Researcher: The target is bacterial 30S ribosomal protein S17: MSKKILQGEIVSLKQPRTAVIKVTARKTHSKYHKQYTVFRRYQARLPEGEWGLGDVVQITECRPLTRTMRWEVTGKVK

The starting binder is: QEVTEEEIIDLIEDTIVNIRTLIEVIRAFRAAREENGEDYSEEDLEEDLAIIAEILEFVIELIEELIELIEEYQ

Structure prediction before any mutation:
């Protein structure tokens, strides 16, 4: 069973051990070849470490920890 | 940790981007229907509507988050 992996920017660290991650998705309509961009925000569990607003991180899908948290931060890109 | 005005403004801006994307997509699908005419099938329409609905759900998600931030802002 493969887990989904996304990359995004930390936009909030206000909740304990939790980051809000802004993911920019560029989607293409296969038939019309139109590309469009949307933003989504995900709540992800933060492991111990140094994290800051603006950090670009990798989040990985996990078993739901809460009704709204199904992701965890598994790496720092920048 | 307190919600800031900057956080609220940033979320408003992201929501506006998603709304503009929705408008662009609707316009693109309308143009494609006009160009393809009789070749535009019921399956094409269902796919287009599903994409519109998906983007609309993303807009709703951000608006719900915005409401929560506004309620917590001091």
């Amino acid at each position: 069973m493969s887990k989904k992996i996304l990359q995004g920017e930390i936009v909030s660290l206000k909740q304990p051990r939790t980051a809000v991650i802004k993911v920019t998705a560029r989607k293409t309509h296969s038939k019309y070849h139109k590309q469009y961009t949307v933003f989504r925000r995900y709540q992800a569990r933060l492991p111990e470490g140094e994290w800051g607003l603006g950090d670009v991180v990798q989040i990985t899908e996990c078993r739901p920890l809460t009704r709204t948290m199904r992701w965890e931060v598994t790496g720092k890109v920048k | 940790q307190e919600v800031t005005e900057e956080e609220i403004i940033d979320l408003i801006e992201d929501t506006i981007v998603n709304i503009r994307t929705l408008i662009e997509v609707i316009r693109a699908f309308r143009a494609a229907r006009e160009e393809n005419g009789e070749d535009y099938s019921e399956e094409d329409l269902e796919e287009d509507l599903a994409i519109i609905a998906e983007i609309l759900e993303f807009v709703i998600e951000l608006i719900e988050e915005l409401i929560e931030l506004i309620e917590e802002y001091q």

Modeller: All the structures and interface effects discussed here are computed predictions, not measurements.

Researcher: How does the binder fare with p.Leu11Asp + p.Thr21Met + p.Tyr40Trp?

Modeller: The predicted effect is strongly negative. In the starting binder's first helix, Leu11 rests against target Arg41, while Thr21 meets target Tyr36 and hydrogen-bonds to the Thr37 backbone. Binder Tyr40, in a loop, only grazes target Tyr32. The candidate cannot be placed reliably, so the responsible mutation is unclear, and the starting design remains the parent.

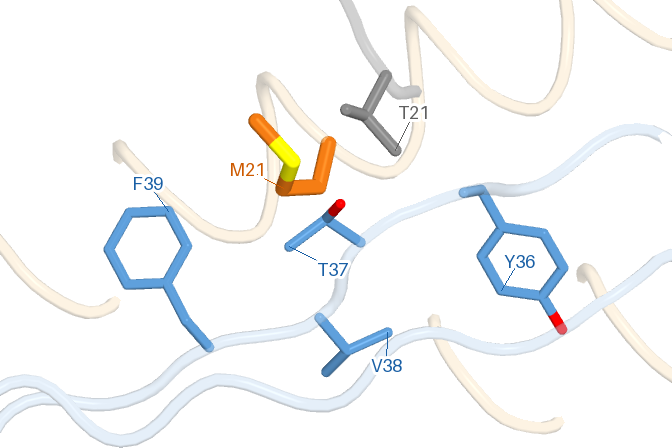
Binder p.Thr21Met near target Tyr36, Thr37, Val38 and Phe39, with the old side chain gray, the new orange and target residues blue. These views use one predicted model apiece and draw its polar contacts as dashes; the discussion ignores those that don't recur across predictions.

Researcher: What about p.Gln1His + p.Glu7Leu + p.Asp39Glu?

Modeller: These also have a large negative predicted effect. The parent's Gln1 touches target Lys14 and hydrogen-bonds to the Leu13 backbone, while its helical Glu7 and loop Asp39 hardly reach the target. No dependable complex emerges, and these peripheral contacts do not explain why.

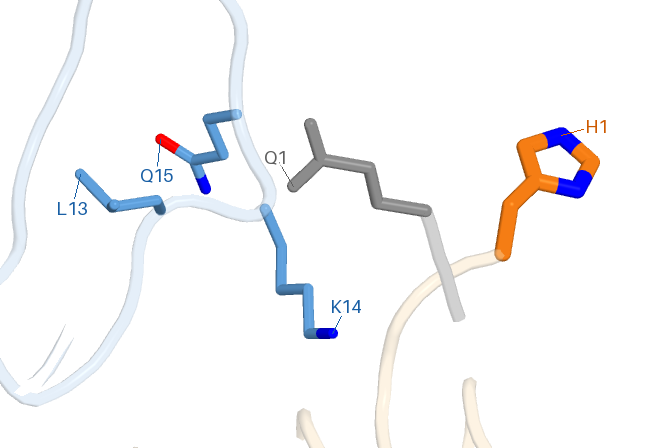
Binder p.Gln1His, overlaid on the parent's pose, near target Leu13, Lys14 and Gln15.

Researcher: And p.Ala32Tyr + p.Glu65Gln?

Modeller: The predicted effect is positive, making this the parent. On the first helix, the binder's new Tyr32 keeps alanine's contact with target Tyr32 and also reaches Lys31. On the second, Gln65 trades a salt bridge with target Arg41 for a hydrogen bond to its backbone. Binder Asp48 loses its hydrogen bond to target His29. The extra packing may outweigh that loss, though either mutation could be responsible.

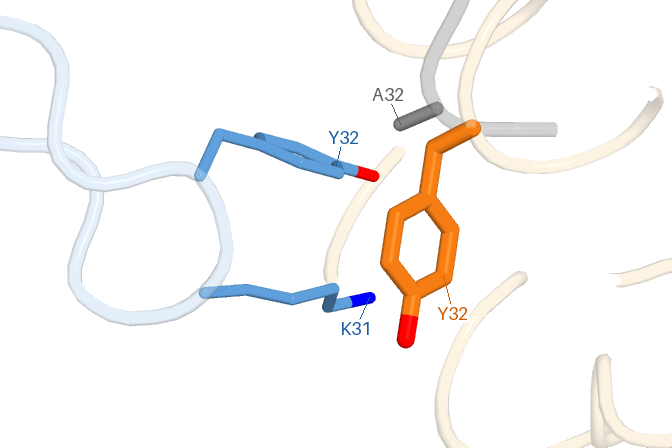
Binder p.Ala32Tyr beside target Lys31 and Tyr32.

Researcher: What comes of p.Val25Trp + p.Ala28Phe + p.Phe58Ile?

Modeller: A positive effect is predicted, and all three mutations carry forward. Where binder Val25 met only target Tyr36, tryptophan spans His29, Tyr32, Lys34 and Tyr36. One helical turn along, binder Phe28 lies against target Tyr32 and Lys34, while Ile58 on the second helix preserves packing with target Val38 and Arg40. Binder Phe29 loses target His29, and binder Tyr32 loses target Lys31. Broad rings plausibly suit this patch of aromatic side chains and lysine's hydrocarbon stem.

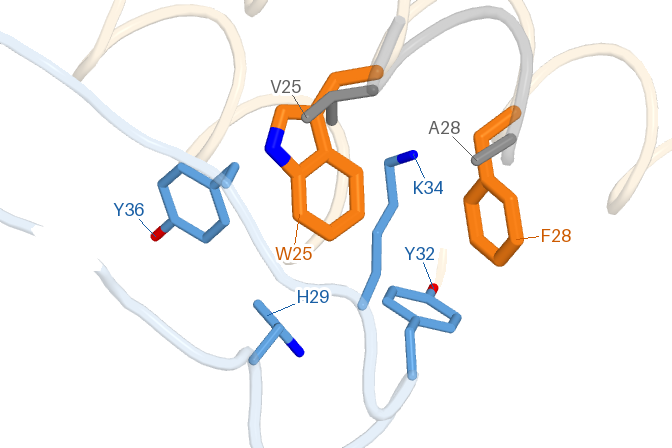
Binder p.Val25Trp + p.Ala28Phe with target His29, Tyr32, Lys34 and Tyr36.

Researcher: How does that parent respond to p.Leu11Gly + p.Trp25Arg?

Modeller: With a sharply negative predicted effect, and no trustworthy placement. Glycine removes the side chain that meets target Arg41 and tends to loosen helices. Arginine replaces a broad ring with a positive charge near target Lys34. Either could be costly.

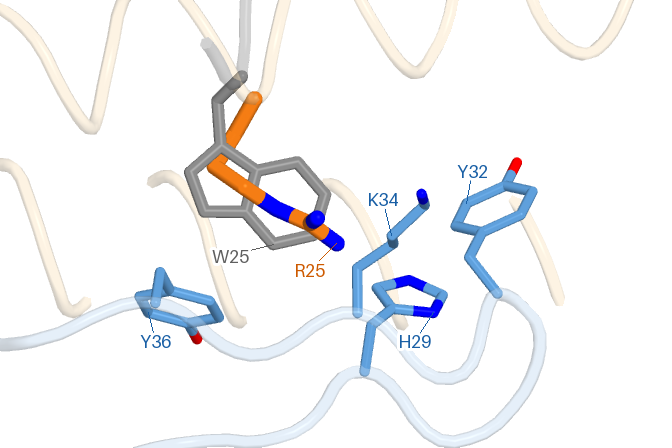
Binder p.Trp25Arg near target His29, Tyr32, Lys34 and Tyr36.

Researcher: What does p.Glu7Arg + p.Glu47Ala do?

Modeller: Its predicted effect is strongly negative. Binder position 7 only skims target Ser12 and Lys14, before and after, and second-helix position 47 gives up a faint contact with target Lys31. The contacts explain little, although removing acidic residues may be unfavorable against so basic a surface.

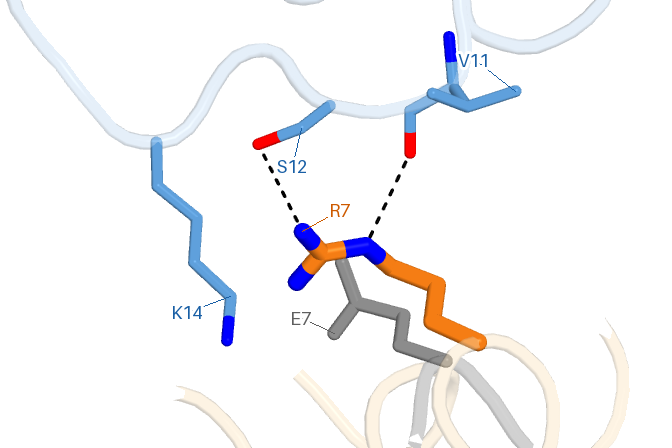
Binder p.Glu7Arg beside target Val11, Ser12 and Lys14.

Researcher: And p.Val17Glu + p.Phe29Thr + p.Ile58Met?

Modeller: The prediction is a large negative effect. In the parent, Val17 sits against target Phe39, Phe29 against target Tyr32, and Ile58 against target Val38 and Arg40. Making the first two polar may spoil hydrophobic packing, but the candidate's position is too uncertain to tell.

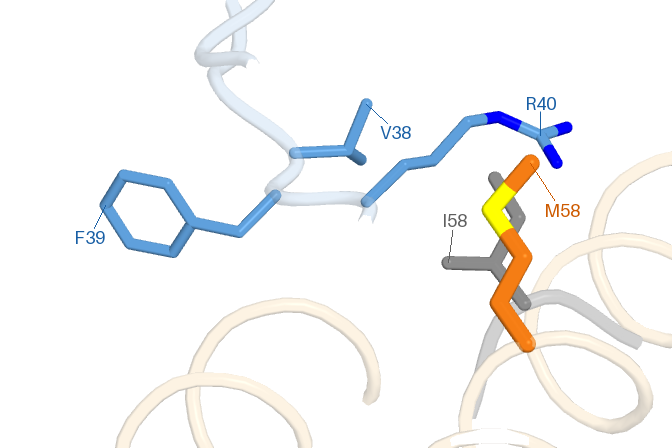
Binder p.Ile58Met, overlaid on the parent's pose, near target Val38, Phe39 and Arg40.

Researcher: What happens with p.Trp25Phe + p.Phe28Gly?

Modeller: The predicted effect is heavily negative. Binder Phe25 retains target His29 and Tyr36 but misses Tyr32 and Lys34, which binder Gly28 has no side chain to cover. Binder Phe29 and Ile51 also lose packing, although Asp44 gains some against target Lys31. This patch seems to need more ring surface than remains.

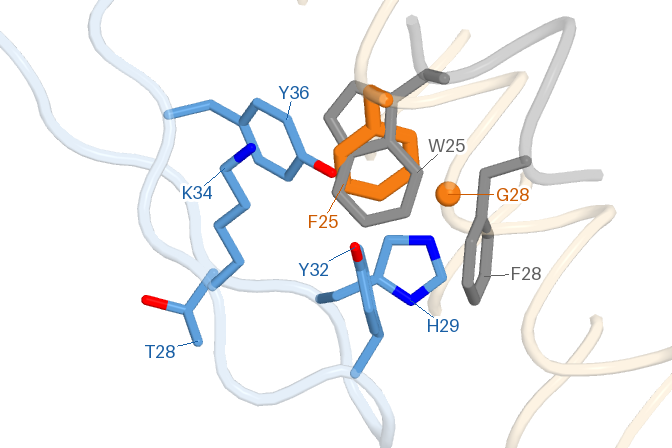
Binder p.Trp25Phe + p.Phe28Gly with target His29, Tyr32, Lys34 and Tyr36.

Researcher: How about p.Gln1His + p.Glu2Pro + p.Trp25Phe?

Modeller: Again, a strongly negative effect is predicted. At the binder's N-terminus, His1 and Pro2 preserve the packing and backbone hydrogen bond with target Lys14. Binder Phe25, however, holds only target His29, and new contacts from binder Tyr32 and Asp44 to target Lys31 apparently do not compensate. The smaller ring is the likeliest cause, though it is not isolated.

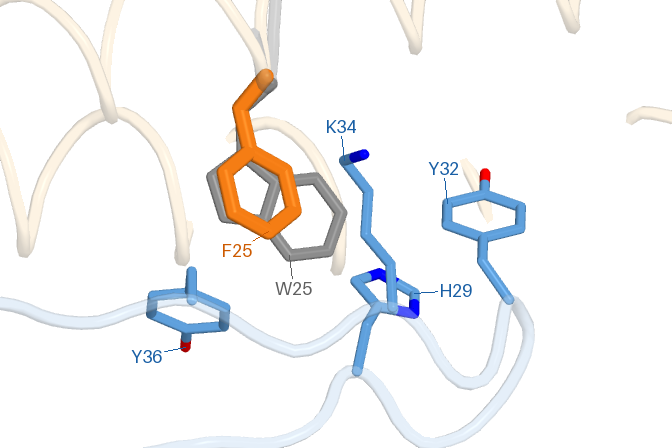
Binder p.Trp25Phe near target His29, Tyr32, Lys34 and Tyr36.

Researcher: What is predicted for p.Glu7Asp + p.Tyr32Ala?

Modeller: A negative effect. Binder Asp7 gains a salt bridge to target Lys14, and contacts appear elsewhere with target His29 and Lys34. Target Tyr32 still touches binder Ala32, but loses its packing with binder Trp25 and its hydrogen bond with binder Asp48. Enclosing that target ring may matter more than the gains.

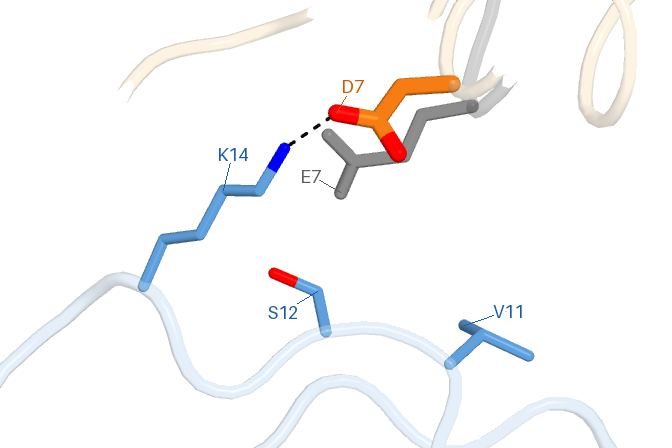
Binder p.Glu7Asp beside target Val11, Ser12 and Lys14.

Researcher: And p.Glu7Arg + p.Asn18Asp?

Modeller: This pair's predicted effect is negative. Binder Arg7 now meets target Ser12 and Lys14, hydrogen-bonding to the serine. Midway along the first helix, Asp18 keeps asparagine's contact with target Val38 and its bond to the Phe39 backbone, and adds packing against Phe39. These contacts do not account for the decline.

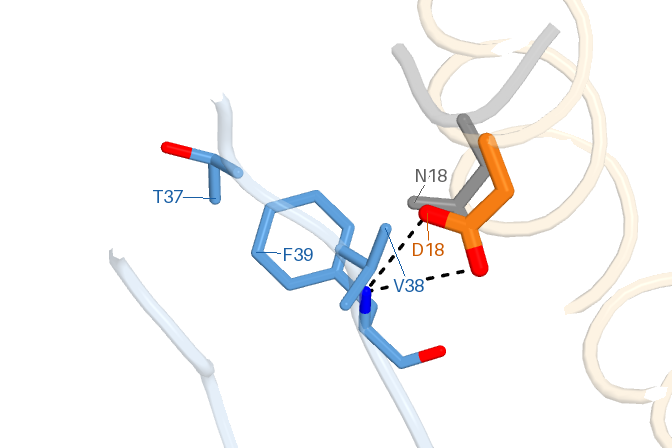
Binder p.Asn18Asp with target Thr37, Val38 and Phe39.

Researcher: What follows from p.Asp14Glu + p.Phe29Pro?

Modeller: A large negative predicted effect, with no reliable arrangement of the complex. The parent's Asp14 forms salt bridges with target Lys22 and Arg41 and lies against Phe39. Glutamate keeps the charge but may be too long, while proline removes a ring from beside target Tyr32 and probably distorts the first helix.

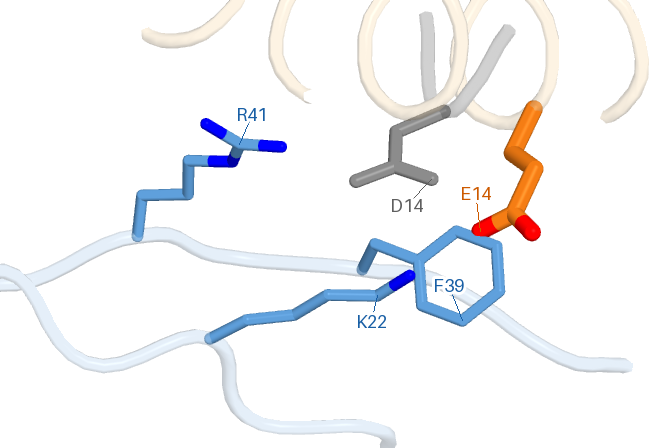
Binder p.Asp14Glu, overlaid on the parent's pose, near target Lys22, Phe39 and Arg41.

Researcher: How does p.Glu2Pro + p.Asn18Ala compare with the parent?

Modeller: The predicted effect is negative. Binder position 2 loses its backbone hydrogen bond to target Lys14. Ala18 gives up target Val38 and the bond to the Phe39 backbone, and binder Thr21 also loses its bond to the target's Thr37 backbone. This suggests that Asn18 helps align the helix along the target strand.

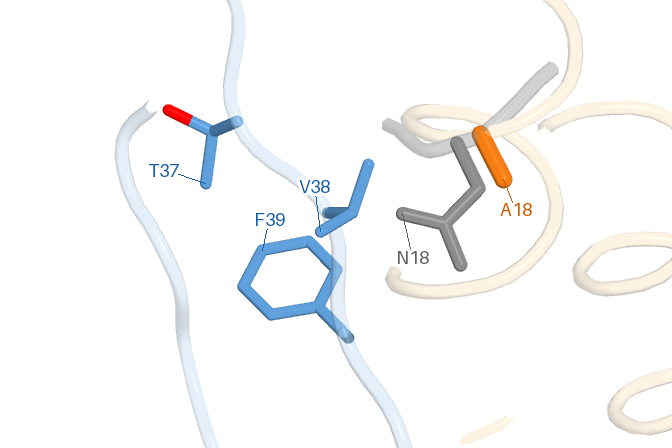
Binder p.Asn18Ala beside target Thr37, Val38 and Phe39.

Researcher: What about p.Leu11Gln + p.Trp25Phe?

Modeller: Here the predicted effect is strongly negative, and the binder finds no convincing position. Glutamine puts a polar group where leucine meets target Arg41, and phenylalanine offers the target's aromatic patch less surface. Packing may therefore suffer at separate points along the first helix.

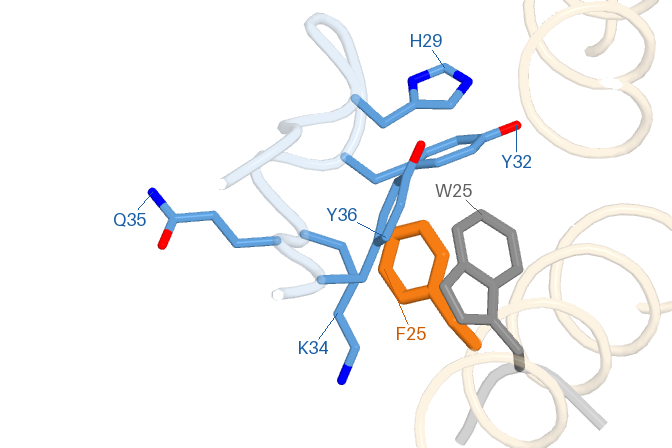
Binder p.Trp25Phe with target His29, Tyr32, Lys34, Gln35 and Tyr36.

Researcher: And p.Leu11Met + p.Asn18Thr + p.Trp25Val?

Modeller: Together they have a large negative predicted effect. Binder Met11 still meets target Arg41, but Thr18 loses the bond to the target's Phe39 backbone, and Val25 reaches only target Tyr36. Binder Phe29 and Ile51 pick up target His29 and Tyr36, respectively, which seems too little to offset the shorter side chains.

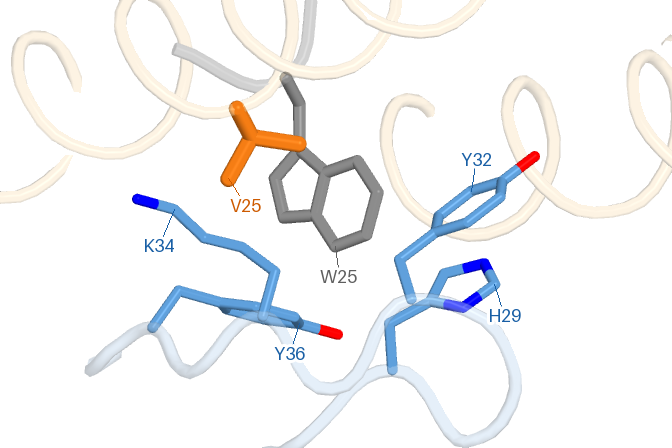
Binder p.Trp25Val near target His29, Tyr32, Lys34 and Tyr36.

Researcher: What does p.Glu2Tyr + p.Glu24Leu + p.Glu47Asp give?

Modeller: A negative predicted effect. None of the new residues holds a steady contact, so the backbone bond to target Lys14 disappears, along with light touches on target Lys34 and Lys31. The binder also sheds negative charge, which may reduce its predicted attraction to these lysines.

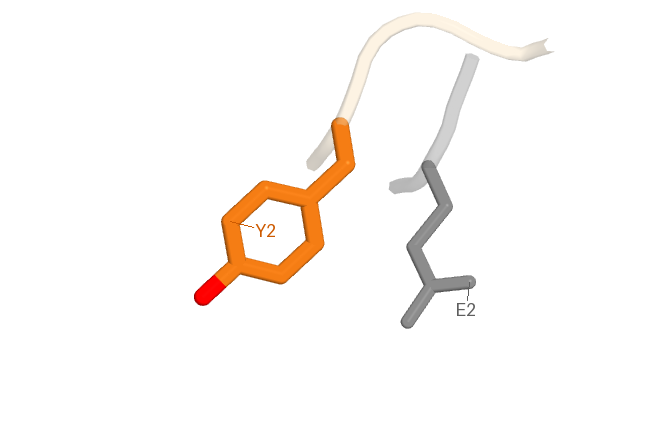
Binder p.Glu2Tyr, with no target residue close enough to draw.

Researcher: How about p.Glu47Met + p.Glu61Val?

Modeller: The predicted effect is roughly neutral, so the parent stays. Binder position 47 exchanges a glancing contact with target Lys31 for one with His29. Further along the second helix, Val61 loses the salt bridge to target Arg40. That bridge appears dispensable, so not every acidic residue seems to matter equally.

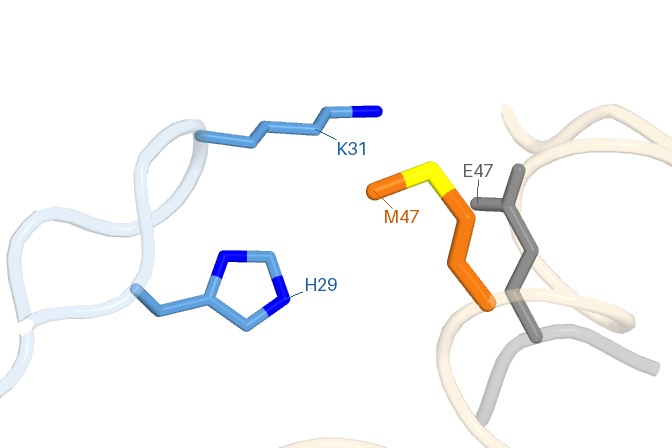
Binder p.Glu47Met near target His29 and Lys31.

Researcher: What happens with p.Val17Trp + p.Glu61Asp?

Modeller: The predicted effect is positive, and this candidate becomes the parent. Binder Trp17 keeps valine's contact with target Phe39, extends over Thr37 and hydrogen-bonds to that residue's backbone. Binder Asp61 drops the bridge to target Arg40 and only brushes Arg41. Tryptophan, offering both a broad ring and an NH donor, is the more plausible contributor, although the mutations are not separated.

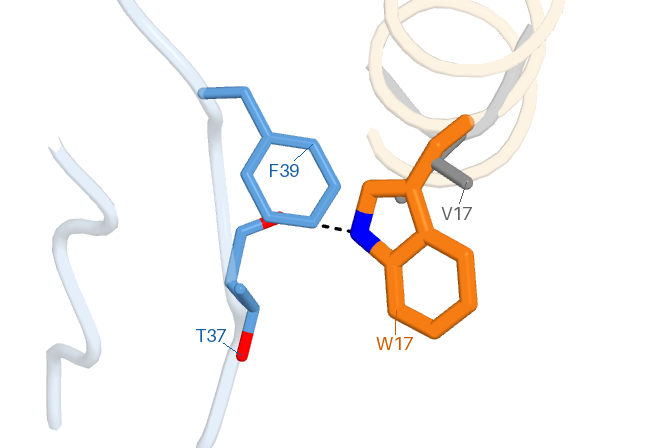
Binder p.Val17Trp beside target Thr37 and Phe39.

Researcher: And p.Ile51Thr + p.Ile55Val + p.Gln65Trp?

Modeller: A strongly negative effect is predicted. Along the parent's second helix, Ile51 meets target His29, Ile55 covers target Tyr36 and Val38, and Gln65 bonds to the target's Arg41 backbone. Smaller residues may loosen that packing, and tryptophan may crowd the site, but there is no dependable structure to confirm either.

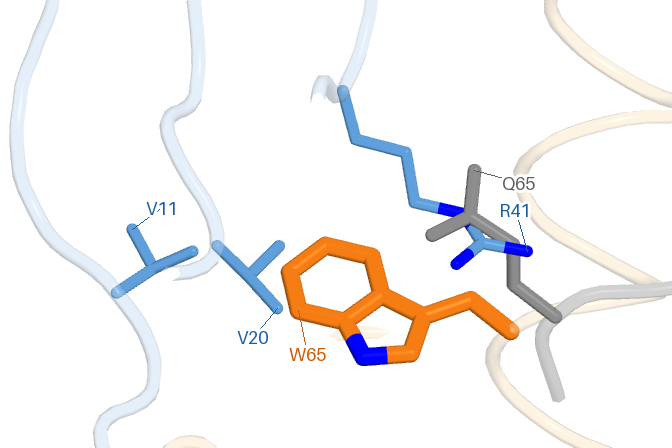
Binder p.Gln65Trp with target Val11, Val20 and Arg41.

Researcher: Which design comes out best overall?

Modeller: The one carrying p.Val17Trp + p.Val25Trp + p.Ala28Phe + p.Ala32Tyr + p.Phe58Ile + p.Glu61Asp + p.Glu65Gln. Relative to the start, the predicted effect is strongly positive, and the interface is modelled with confidence.

Its sequence is: QEVTEEEIIDLIEDTIWNIRTLIEWIRFFRAYREENGEDYSEEDLEEDLAIIAEILEIVIDLIEQLIELIEEYQ

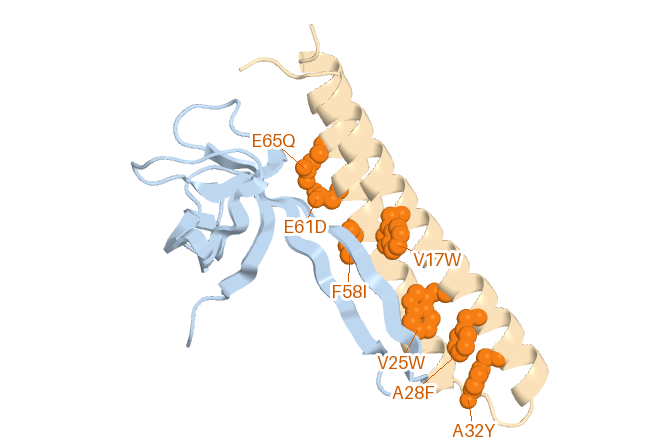
The final complex, with the target pale blue, the binder pale orange and side chains that differ from the start as orange spheres.

Researcher: What does this target want from a binder?

Modeller: The predictions favor aromatic cover over target His29, Tyr32, Lys34 and Tyr36, supplied by binder Trp25 with Phe28, Phe29 and Tyr32. Along the target strand from Thr37 to Phe39, they favor residues that both pack and hydrogen-bond to the backbone, as binder Trp17, Asn18 and Thr21 do. Aliphatic side chains at binder positions 11, 51, 55, 58 and 62 cover target His29, Tyr36, Val38, Arg40 and Arg41, with binder Gln65 bonding to the Arg41 backbone.

Acidic residues complete the preferred surface. Binder Asp14 pairs with target Lys22 and Arg41, binder Glu7, Asp44 and Glu54 meet other basic residues, and binder Asp48 bonds to target Tyr32. Binder position 61 seems more tolerant.

Because the mutations come in groups, individual roles remain inferences. Within that limit, the predictions favor avoiding smaller or charged replacements for binder Trp25, polar residues or glycine at 11, alanine or threonine at 18, arginine at 7, and proline or glycine within the first helix.